# Designing a nanobody against a DUF721 protein

The target is a DUF721 domain-containing protein from the Patescibacteria group.

Target sequence: MRNLSSLLERFAKILNKGSAVKENIAETVFNLAKVNLDPENIYLKNGVLEISASAPAKNEIRLKEEIIKTKLREVYKINISRVLYK

Starting nanobody, numbered sequentially along the chain: QVQLVESGGGLVQAGGSLRLSCAASGSISSFPTMGWYRQAPGKQRELVAAINVFDKIAYADSVKGRFTISRGNAKNTVYLQMNSLSVEDTAVYYCAAGRSTNPDDLRLDDRVDYWGQGTQVTVSS

The two are predicted to dock like this:
Amino acid sequence: MRNLSSLLERFAKILNKGSAVKENIAETVFNLAKVNLDPENIYLKNGVLEISASAPAKNEIRLKEEIIKTKLREVYKINISRVLYK
Amino acid sequence: QVQLVESGGGLVQAGGSLRLSCAASGSISSFPTMGWYRQAPGKQRELVAAINVFDKIAYADSVKGRFTISRGNAKNTVYLQMNSLSVEDTAVYYCAAGRSTNPDDLRLDDRVDYWGQGTQVTVSS
């Protein structure tokens, strides 16, 4: 059971979601591809997601790209049209 | 199945030091974040320290400058070096792991995916 204080904390977290976008992307990539992305190496602009990582990490992410994009849209409303692997 | 195993707890005199260790078994992936909670008698559980795989760290204010969290060479291994211990540090210390890369997220206990069994630290005066 949640009290009013707990509910307000969750609403504050939702309002700060923009600062957490890269963290949500990294969490989703870990859940689906089992690789850790540093949020500092994630760039998102105009629906284009740029990922800098080791070659093995990029390969794992590439294999799961479509499910990652789907999960980001469904759970976080983050829309990715294209992924660039640096 | 993942199990977090703590060691290094015990009885120590005030002003002394202890080093806690935690290792995960049953996982081939590095957890994004691991850390330490503690719960003193009659108190709520609180985050002590957390570290992510990129060495970003969060500390509770009460332990800054006295405690140091670090990652071990083995996957999913963390240490808590506790110096200048006082009776206020007496608690059960729990290893914790979560999937967020933000170490401050471990302050929310619903963001902890795995808990250790706990190890008692008792500081005598």
């Amino acid at each position: 059971m949640r009290n009013l204080s707990s509910l307000l904390e969750r609403f504050a977290k939702i309002l700060n979601k923009g600062s957490a976008v890269k963290e949500n992307i990294a969490e989703t990539v870990f859940n689906l591809a089992k690789v850790n992305l540093d949020p500092e190496n994630i760039y998102l602009k105009n629906g284009v997601l740029e990922i800098s990582a080791s070659a093995p990490a990029k390969n794992e992410i590439r294999l799961k790209e479509e499910i990652i994009k789907t999960k980001l849209r469904e759970v976080y409303k983050i829309n990715i049209s294209r992924v660039l692997y640096k | 199945q993942v199990q977090l195993v703590e060691s290094g707890g015990g009885l120590v005199q005030a002003g002394g030091s202890l080093r806690l260790s935690c290792a995960a078994s049953g996982s081939i992936s590095s957890f994004p974040t691991m850390g330490w909670y503690r719960q003193a008698p009659g108190k709520q559980r609180e985050l002590v320290a957390a570290i992510n795989v990129f060495d970003k760290i969060a500390y509770a204010d009460s332990v800054k400058g006295r405690f140091t969290i670090s990652r071990g060479n083995a996957k999913n291994t963390v240490y808590l070096q506790m110096n200048s211990l006082s009776v206020e540090d007496t608690a059960v210390y729990y290893c914790a792991a979560g999937r967020s890369t933000n170490p401050d997220d471990l302050r929310l206990d619903d963001r902890v995916d795995y808990w250790g069994q706990g190890t008692q630290v008792t500081v005598s005066s």

Every structure and binding effect described here is predicted by computation, and none has been measured.

## Asp110, Arg111 and the CDR2 loop

As a result of changing the binder's aspartate 110 to proline, predicted affinity falls. Asp110, in CDR3, forms a salt bridge with the target's Arg10, while the proline candidate cannot be placed reliably on the target. Besides removing a charge, proline restricts the backbone, which this loop may tolerate poorly. The starting design remains the parent sequence, the best so far and the basis for the next candidate.

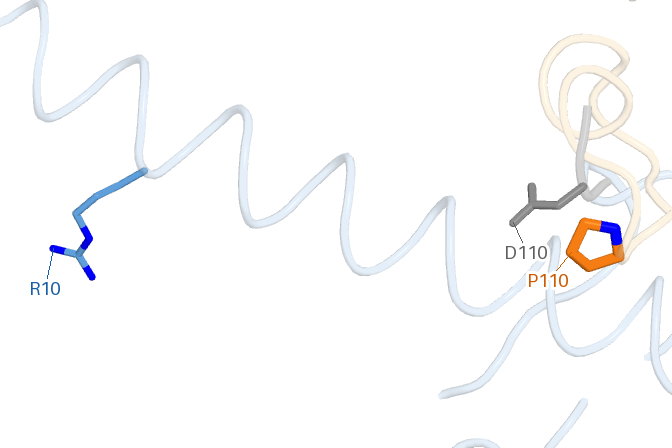
Aspartate 110 to proline beside target Arg10, with the old side chain in gray, the new one in orange and target residues in blue. Dashes in these pictures mark polar contacts in a single prediction; the text follows the consensus of the predictions, so the two can differ.

For lysine 56 to histidine, the affinity forecast points down. Lys56 sits in CDR2 and has no lasting contact with the target, and the candidate's binding position is uncertain, so contacts do not explain the loss. Lysine stays.

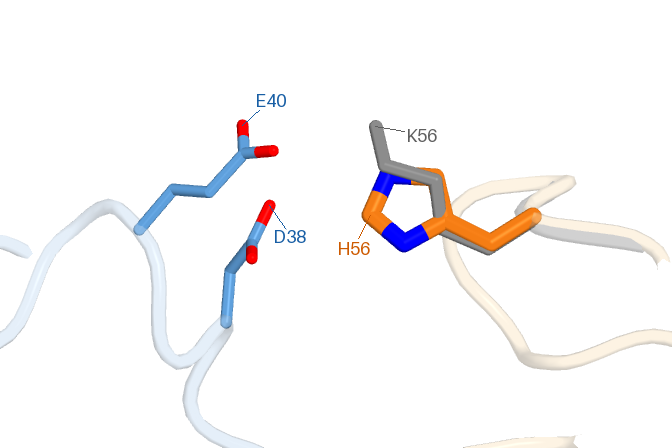
Lysine 56 to histidine, overlaid on the parent's pose, with target Asp38 and Glu40.

With valine 53 to isoleucine, the modelled interaction loses strength against the parent sequence. Val53, also in CDR2, rests against the target's Asn36. Isoleucine's extra carbon may crowd that spot, though there is no dependable model of the complex to check this against.

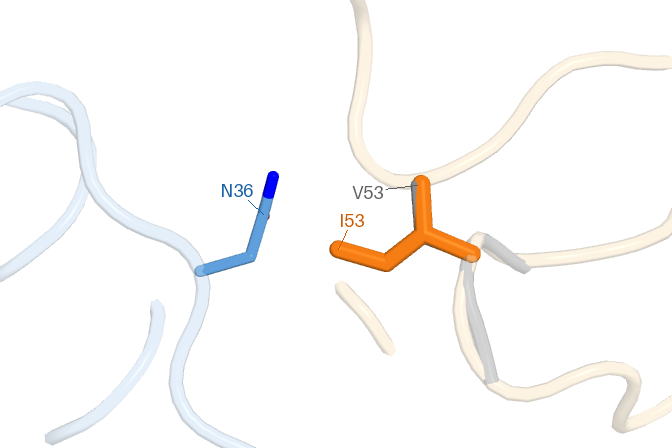
Valine 53 to isoleucine, overlaid on the parent's pose, with target Asn36.

Changing arginine 111 to isoleucine is expected to lower affinity. This CDR3 arginine forms a salt bridge with Glu27 on a target helix, something a hydrocarbon side chain cannot do. Losing that pairing is a plausible cause, although the candidate settles into no convincing position.

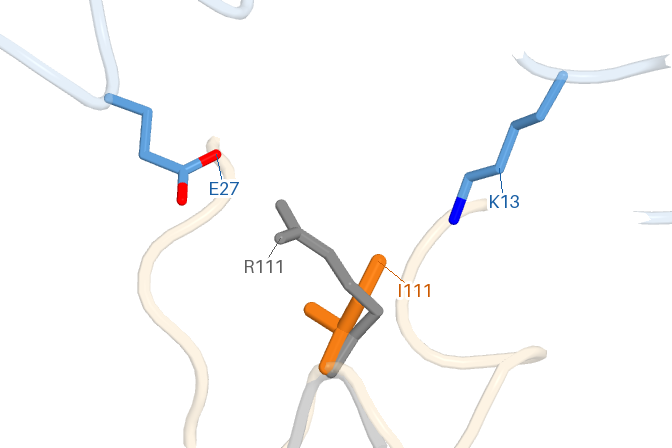
Arginine 111 to isoleucine, overlaid on the parent's pose, with target Lys13 and Glu27.

As a result of changing aspartate 55 to glycine, the binder gains predicted affinity. Neither residue at this CDR2 position touches the target consistently, so the contacts offer no explanation. Glycine might ease the turn beside the binder's Phe54, which lies against target Asn36, Leu37 and Asp38. Gly55 becomes part of the parent sequence.

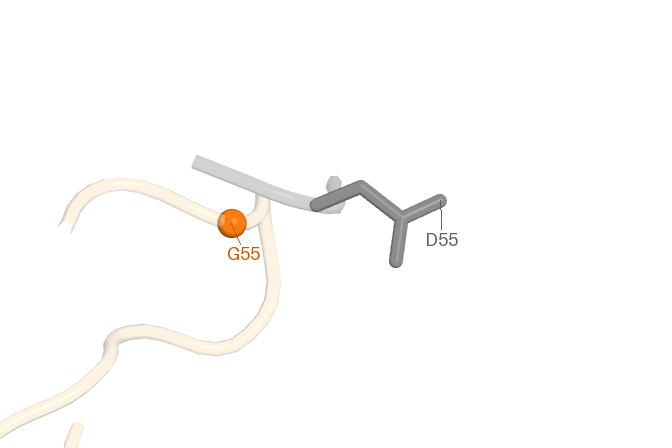
Aspartate 55 to glycine, with no target residue near enough to draw.

## Along CDR3

For aspartate 110 to serine, predicted affinity is roughly flat. In the current parent, Asp110 lies against the target's Arg2 and forms salt bridges with it and Arg10, whereas serine keeps no regular contact. These bridges seem to add little net benefit, perhaps because water serves the charges nearly as well. That also favors a backbone explanation for the proline result. The parent keeps Asp110.

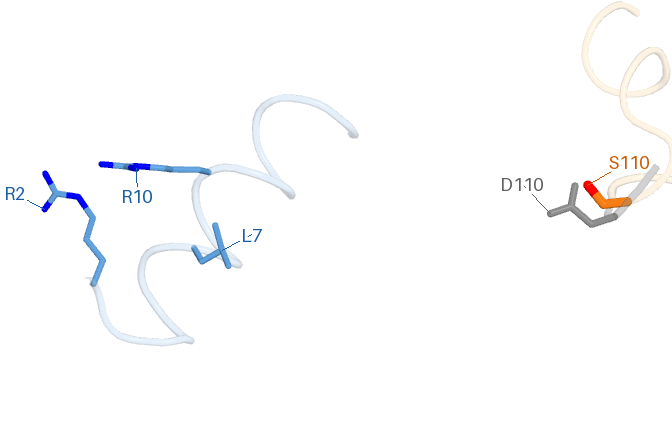
Aspartate 110 to serine, with target Arg2, Leu7 and Arg10.

With threonine 101 to valine, the computed interaction gains strength over the parent sequence. Thr101 leans on the target's Pro39, and valine keeps that contact while also meeting target Glu23. The side chains have nearly the same shape, but valine has a methyl group in place of a hydroxyl. That probably suits the nonpolar proline ring and the carbon stem of the glutamate. Val101 is carried forward.

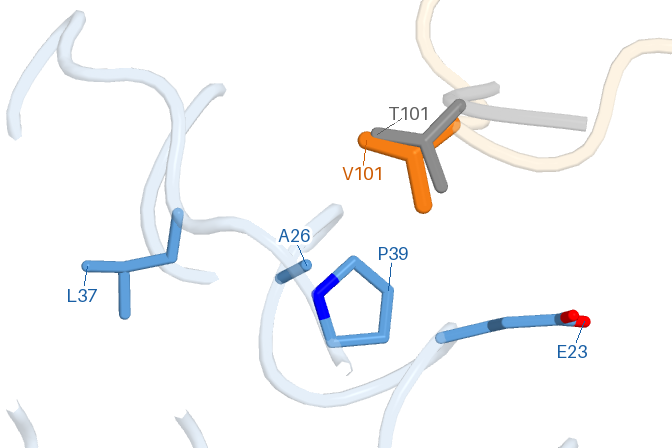
Threonine 101 to valine, with target Glu23, Ala26, Leu37 and Pro39.

Changing aspartate 105 to glycine is expected to lower affinity sharply. Asp105 forms a salt bridge with the target's Lys13, while also lying near the like charge of target Glu23. Glycine engages neither, and the hydrogen bond from binder Asn102 to Glu23 disappears too. Any relief from repulsion appears to be outweighed by the lost interactions, and possibly by a floppier loop.

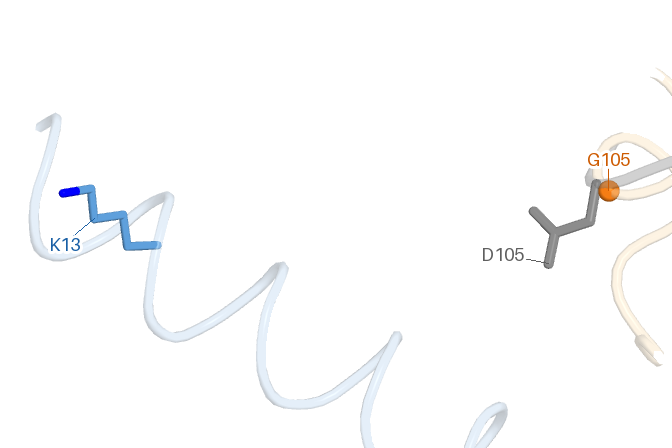
Aspartate 105 to glycine, with target Lys13.

## Around the target's Asn36 and Pro39

As a result of changing valine 53 to threonine, predicted affinity drops. Threonine still rests against target Asn36, and elsewhere the binder's Asp105 no longer sits close to target Glu23, so the contacts show no obvious penalty. Since the size hardly changes, the likely problem is polarity: a hydroxyl may give up water here without finding a good partner.

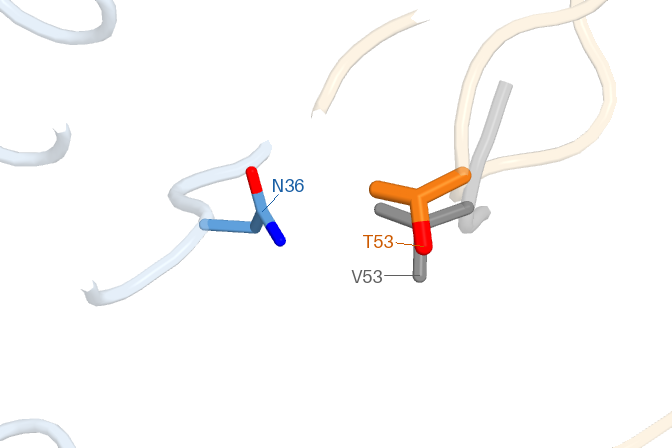
Valine 53 to threonine, with target Asn36.

For proline 32 to arginine, the affinity forecast points steeply down. Pro32, in CDR1, lies against the target's Phe30, a good match of a compact ring with an aromatic one. The arginine candidate yields no trustworthy bound structure. A long, charged side chain may disrupt both that fit and the loop shape that proline supports.

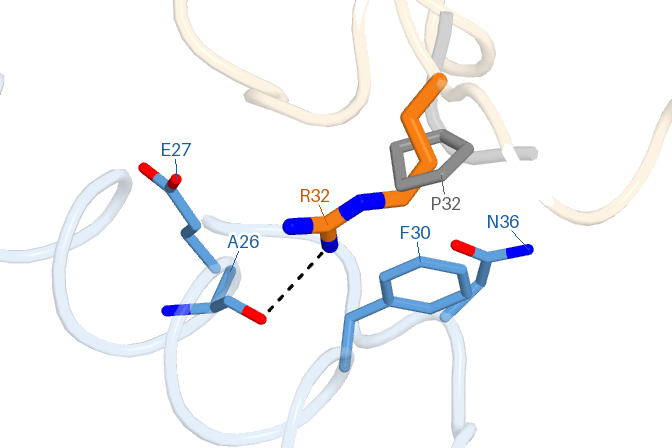
Proline 32 to arginine, with target Ala26, Glu27, Phe30 and Asn36.

With serine 30 to tyrosine, the modelled interaction is far weaker than that of the parent sequence. This CDR1 position makes a backbone hydrogen bond to target Asn36 both before and after the substitution, so that contact does not account for the drop. The site may simply be a poor home for a bulky ring.

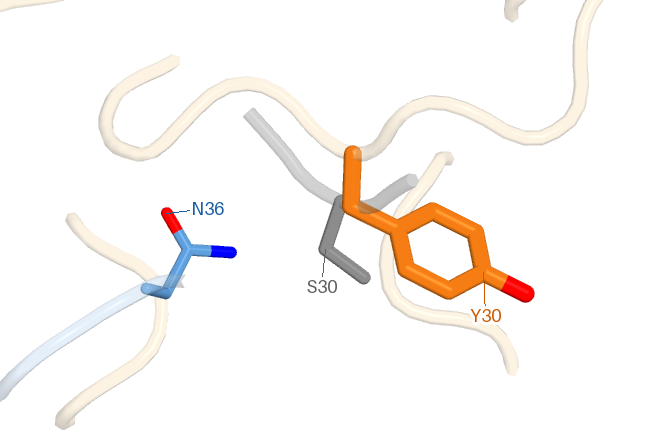
Serine 30 to tyrosine, with target Asn36.

Changing valine 53 to serine is expected to reduce affinity greatly. Serine only grazes target Asn36, and a new hydrogen bond from binder Ser30 to that residue does not make up the difference. Taken together, the substitutions at position 53 suggest a narrow preference: isoleucine seems too large, threonine too polar, and serine both too polar and too small.

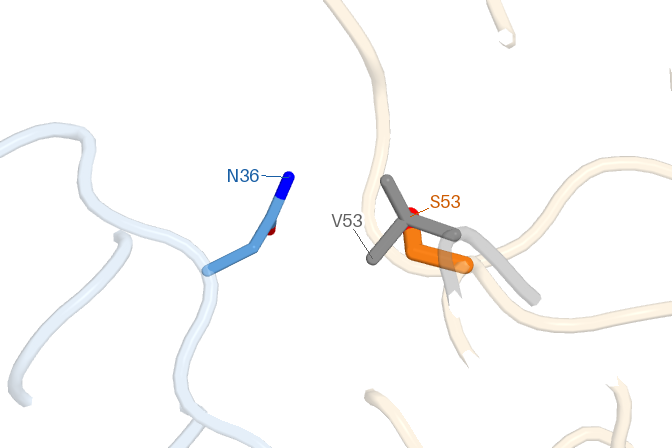
Valine 53 to serine, with target Asn36.

As a result of changing valine 101 to alanine, the binder loses predicted affinity. Alanine still touches target Pro39 but, like the original threonine, lacks the contact with target Glu23. Being nonpolar is apparently not enough, and the side chain also needs some reach. The parent retains Val101.

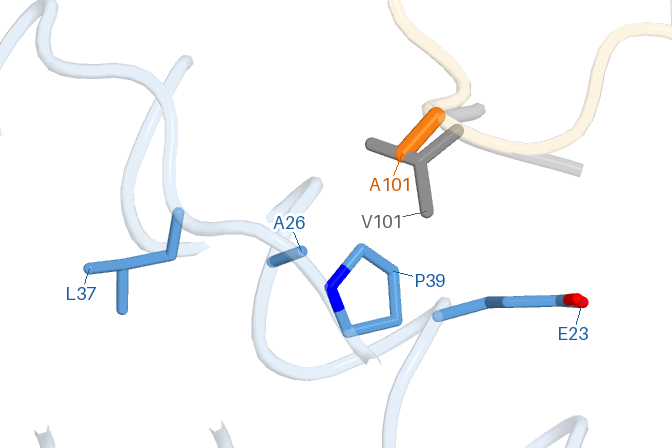
Valine 101 to alanine, with target Glu23, Ala26, Leu37 and Pro39.

## The target's Phe30 and Lys34

For serine 29 to phenylalanine, the affinity forecast points up. Ser29, in CDR1, only brushes the target's Phe30 and Lys34, while phenylalanine settles against them. An aromatic ring and the carbon chain of a lysine both offer nonpolar surface, and covering it probably explains the gain. Elsewhere, binder Arg99 loses a hydrogen bond to target Asn31, and binder Asp105 is no longer close to target Glu23. Phe29 joins the parent sequence.

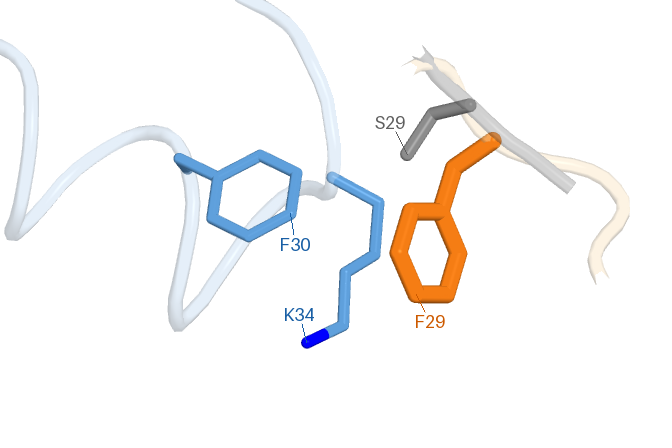
Serine 29 to phenylalanine, with target Phe30 and Lys34.

With phenylalanine 29 to arginine, the predicted interaction loses strength. Arginine finds no stable hold on the target, perhaps because its positive charge is unwelcome near Lys34. Binder Ile28 now meets target Phe30, and binder Val101 meets target Ala26. However, the binder's Leu108 leaves target Arg10, and its Asp110 loses the salt bridge to target Arg2. Phenylalanine stays.

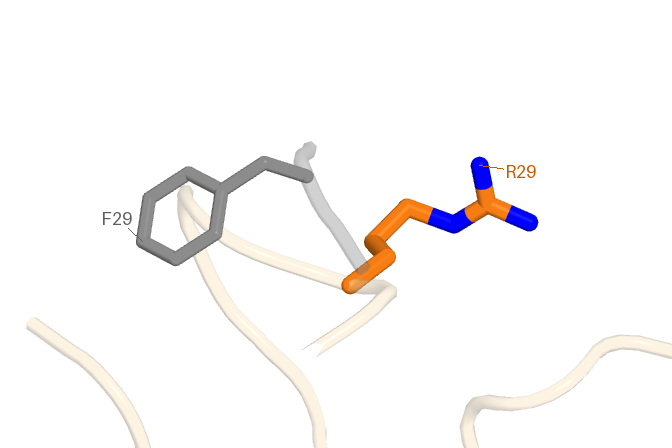
Phenylalanine 29 to arginine, with the parent overlaid on the new pose and no target residue near enough to draw.

## The target's N-terminal arginines

Changing aspartate 110 to alanine is expected to leave affinity about intact. The salt bridges to target Arg2 and Arg10 vanish, as does the packing of binder Leu108 against target Ser6 and Arg10. Binder Arg111 also ceases to sit near the like charge of target Lys13, which may offset some of the cost. As with serine, the charge at position 110 looks dispensable, but removing it brings no gain and the parent is unchanged.

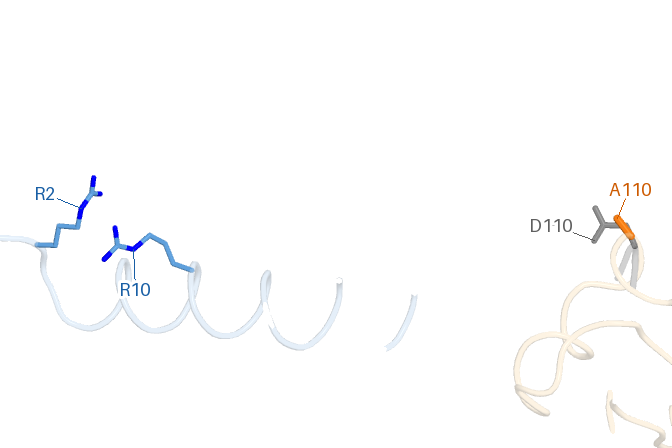
Aspartate 110 to alanine, with target Arg2 and Arg10.

## The interface as a whole

The best design combines aspartate 55 to glycine, threonine 101 to valine and serine 29 to phenylalanine. It is predicted to bind far better than the starting nanobody, and its interface is modelled with confidence.

Final sequence: QVQLVESGGGLVQAGGSLRLSCAASGSIFSFPTMGWYRQAPGKQRELVAAINVFGKIAYADSVKGRFTISRGNAKNTVYLQMNSLSVEDTAVYYCAAGRSVNPDDLRLDDRVDYWGQGTQVTVSS

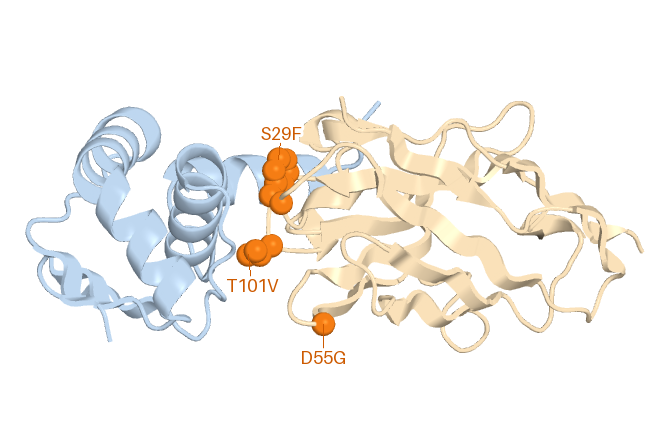
The final complex, with the target in pale blue, the binder in pale orange and the side chains that differ from the start as orange spheres.

The predictions favor well-fitted nonpolar side chains along the target surface from Phe30 to Pro39. In CDR1, that means an aromatic ring at position 29 against target Phe30 and Lys34, proline at 32 against Phe30, and a small serine at 30, where a backbone hydrogen bond reaches Asn36. In CDR2, they favor valine at 53 against Asn36 and glycine over aspartate at 55. The binder's Phe54 covers target Asn36 through Asp38, though no candidate tests its importance. In CDR3, valine is preferred at 101, where it rests on target Pro39; its Glu23 contact is absent from the final model.

Among the binder's charged residues, the predictions favor keeping Arg111, paired with target Glu27, and Asp105, even though its bridge to Lys13 does not appear in every model. Binder Arg99 against Glu27 and Phe30, Asn102 bonded to Glu23, and Leu108 and Asp109 at the target's N-terminal end also line the interface, but are never substituted. Position 110 accepts serine or alanine about as well as aspartate.

The computed results argue against proline at 110, histidine at 56, arginine at 29 or 32, a bulky ring at 30, a shorter or more polar residue at 101, and a larger or more polar one at 53.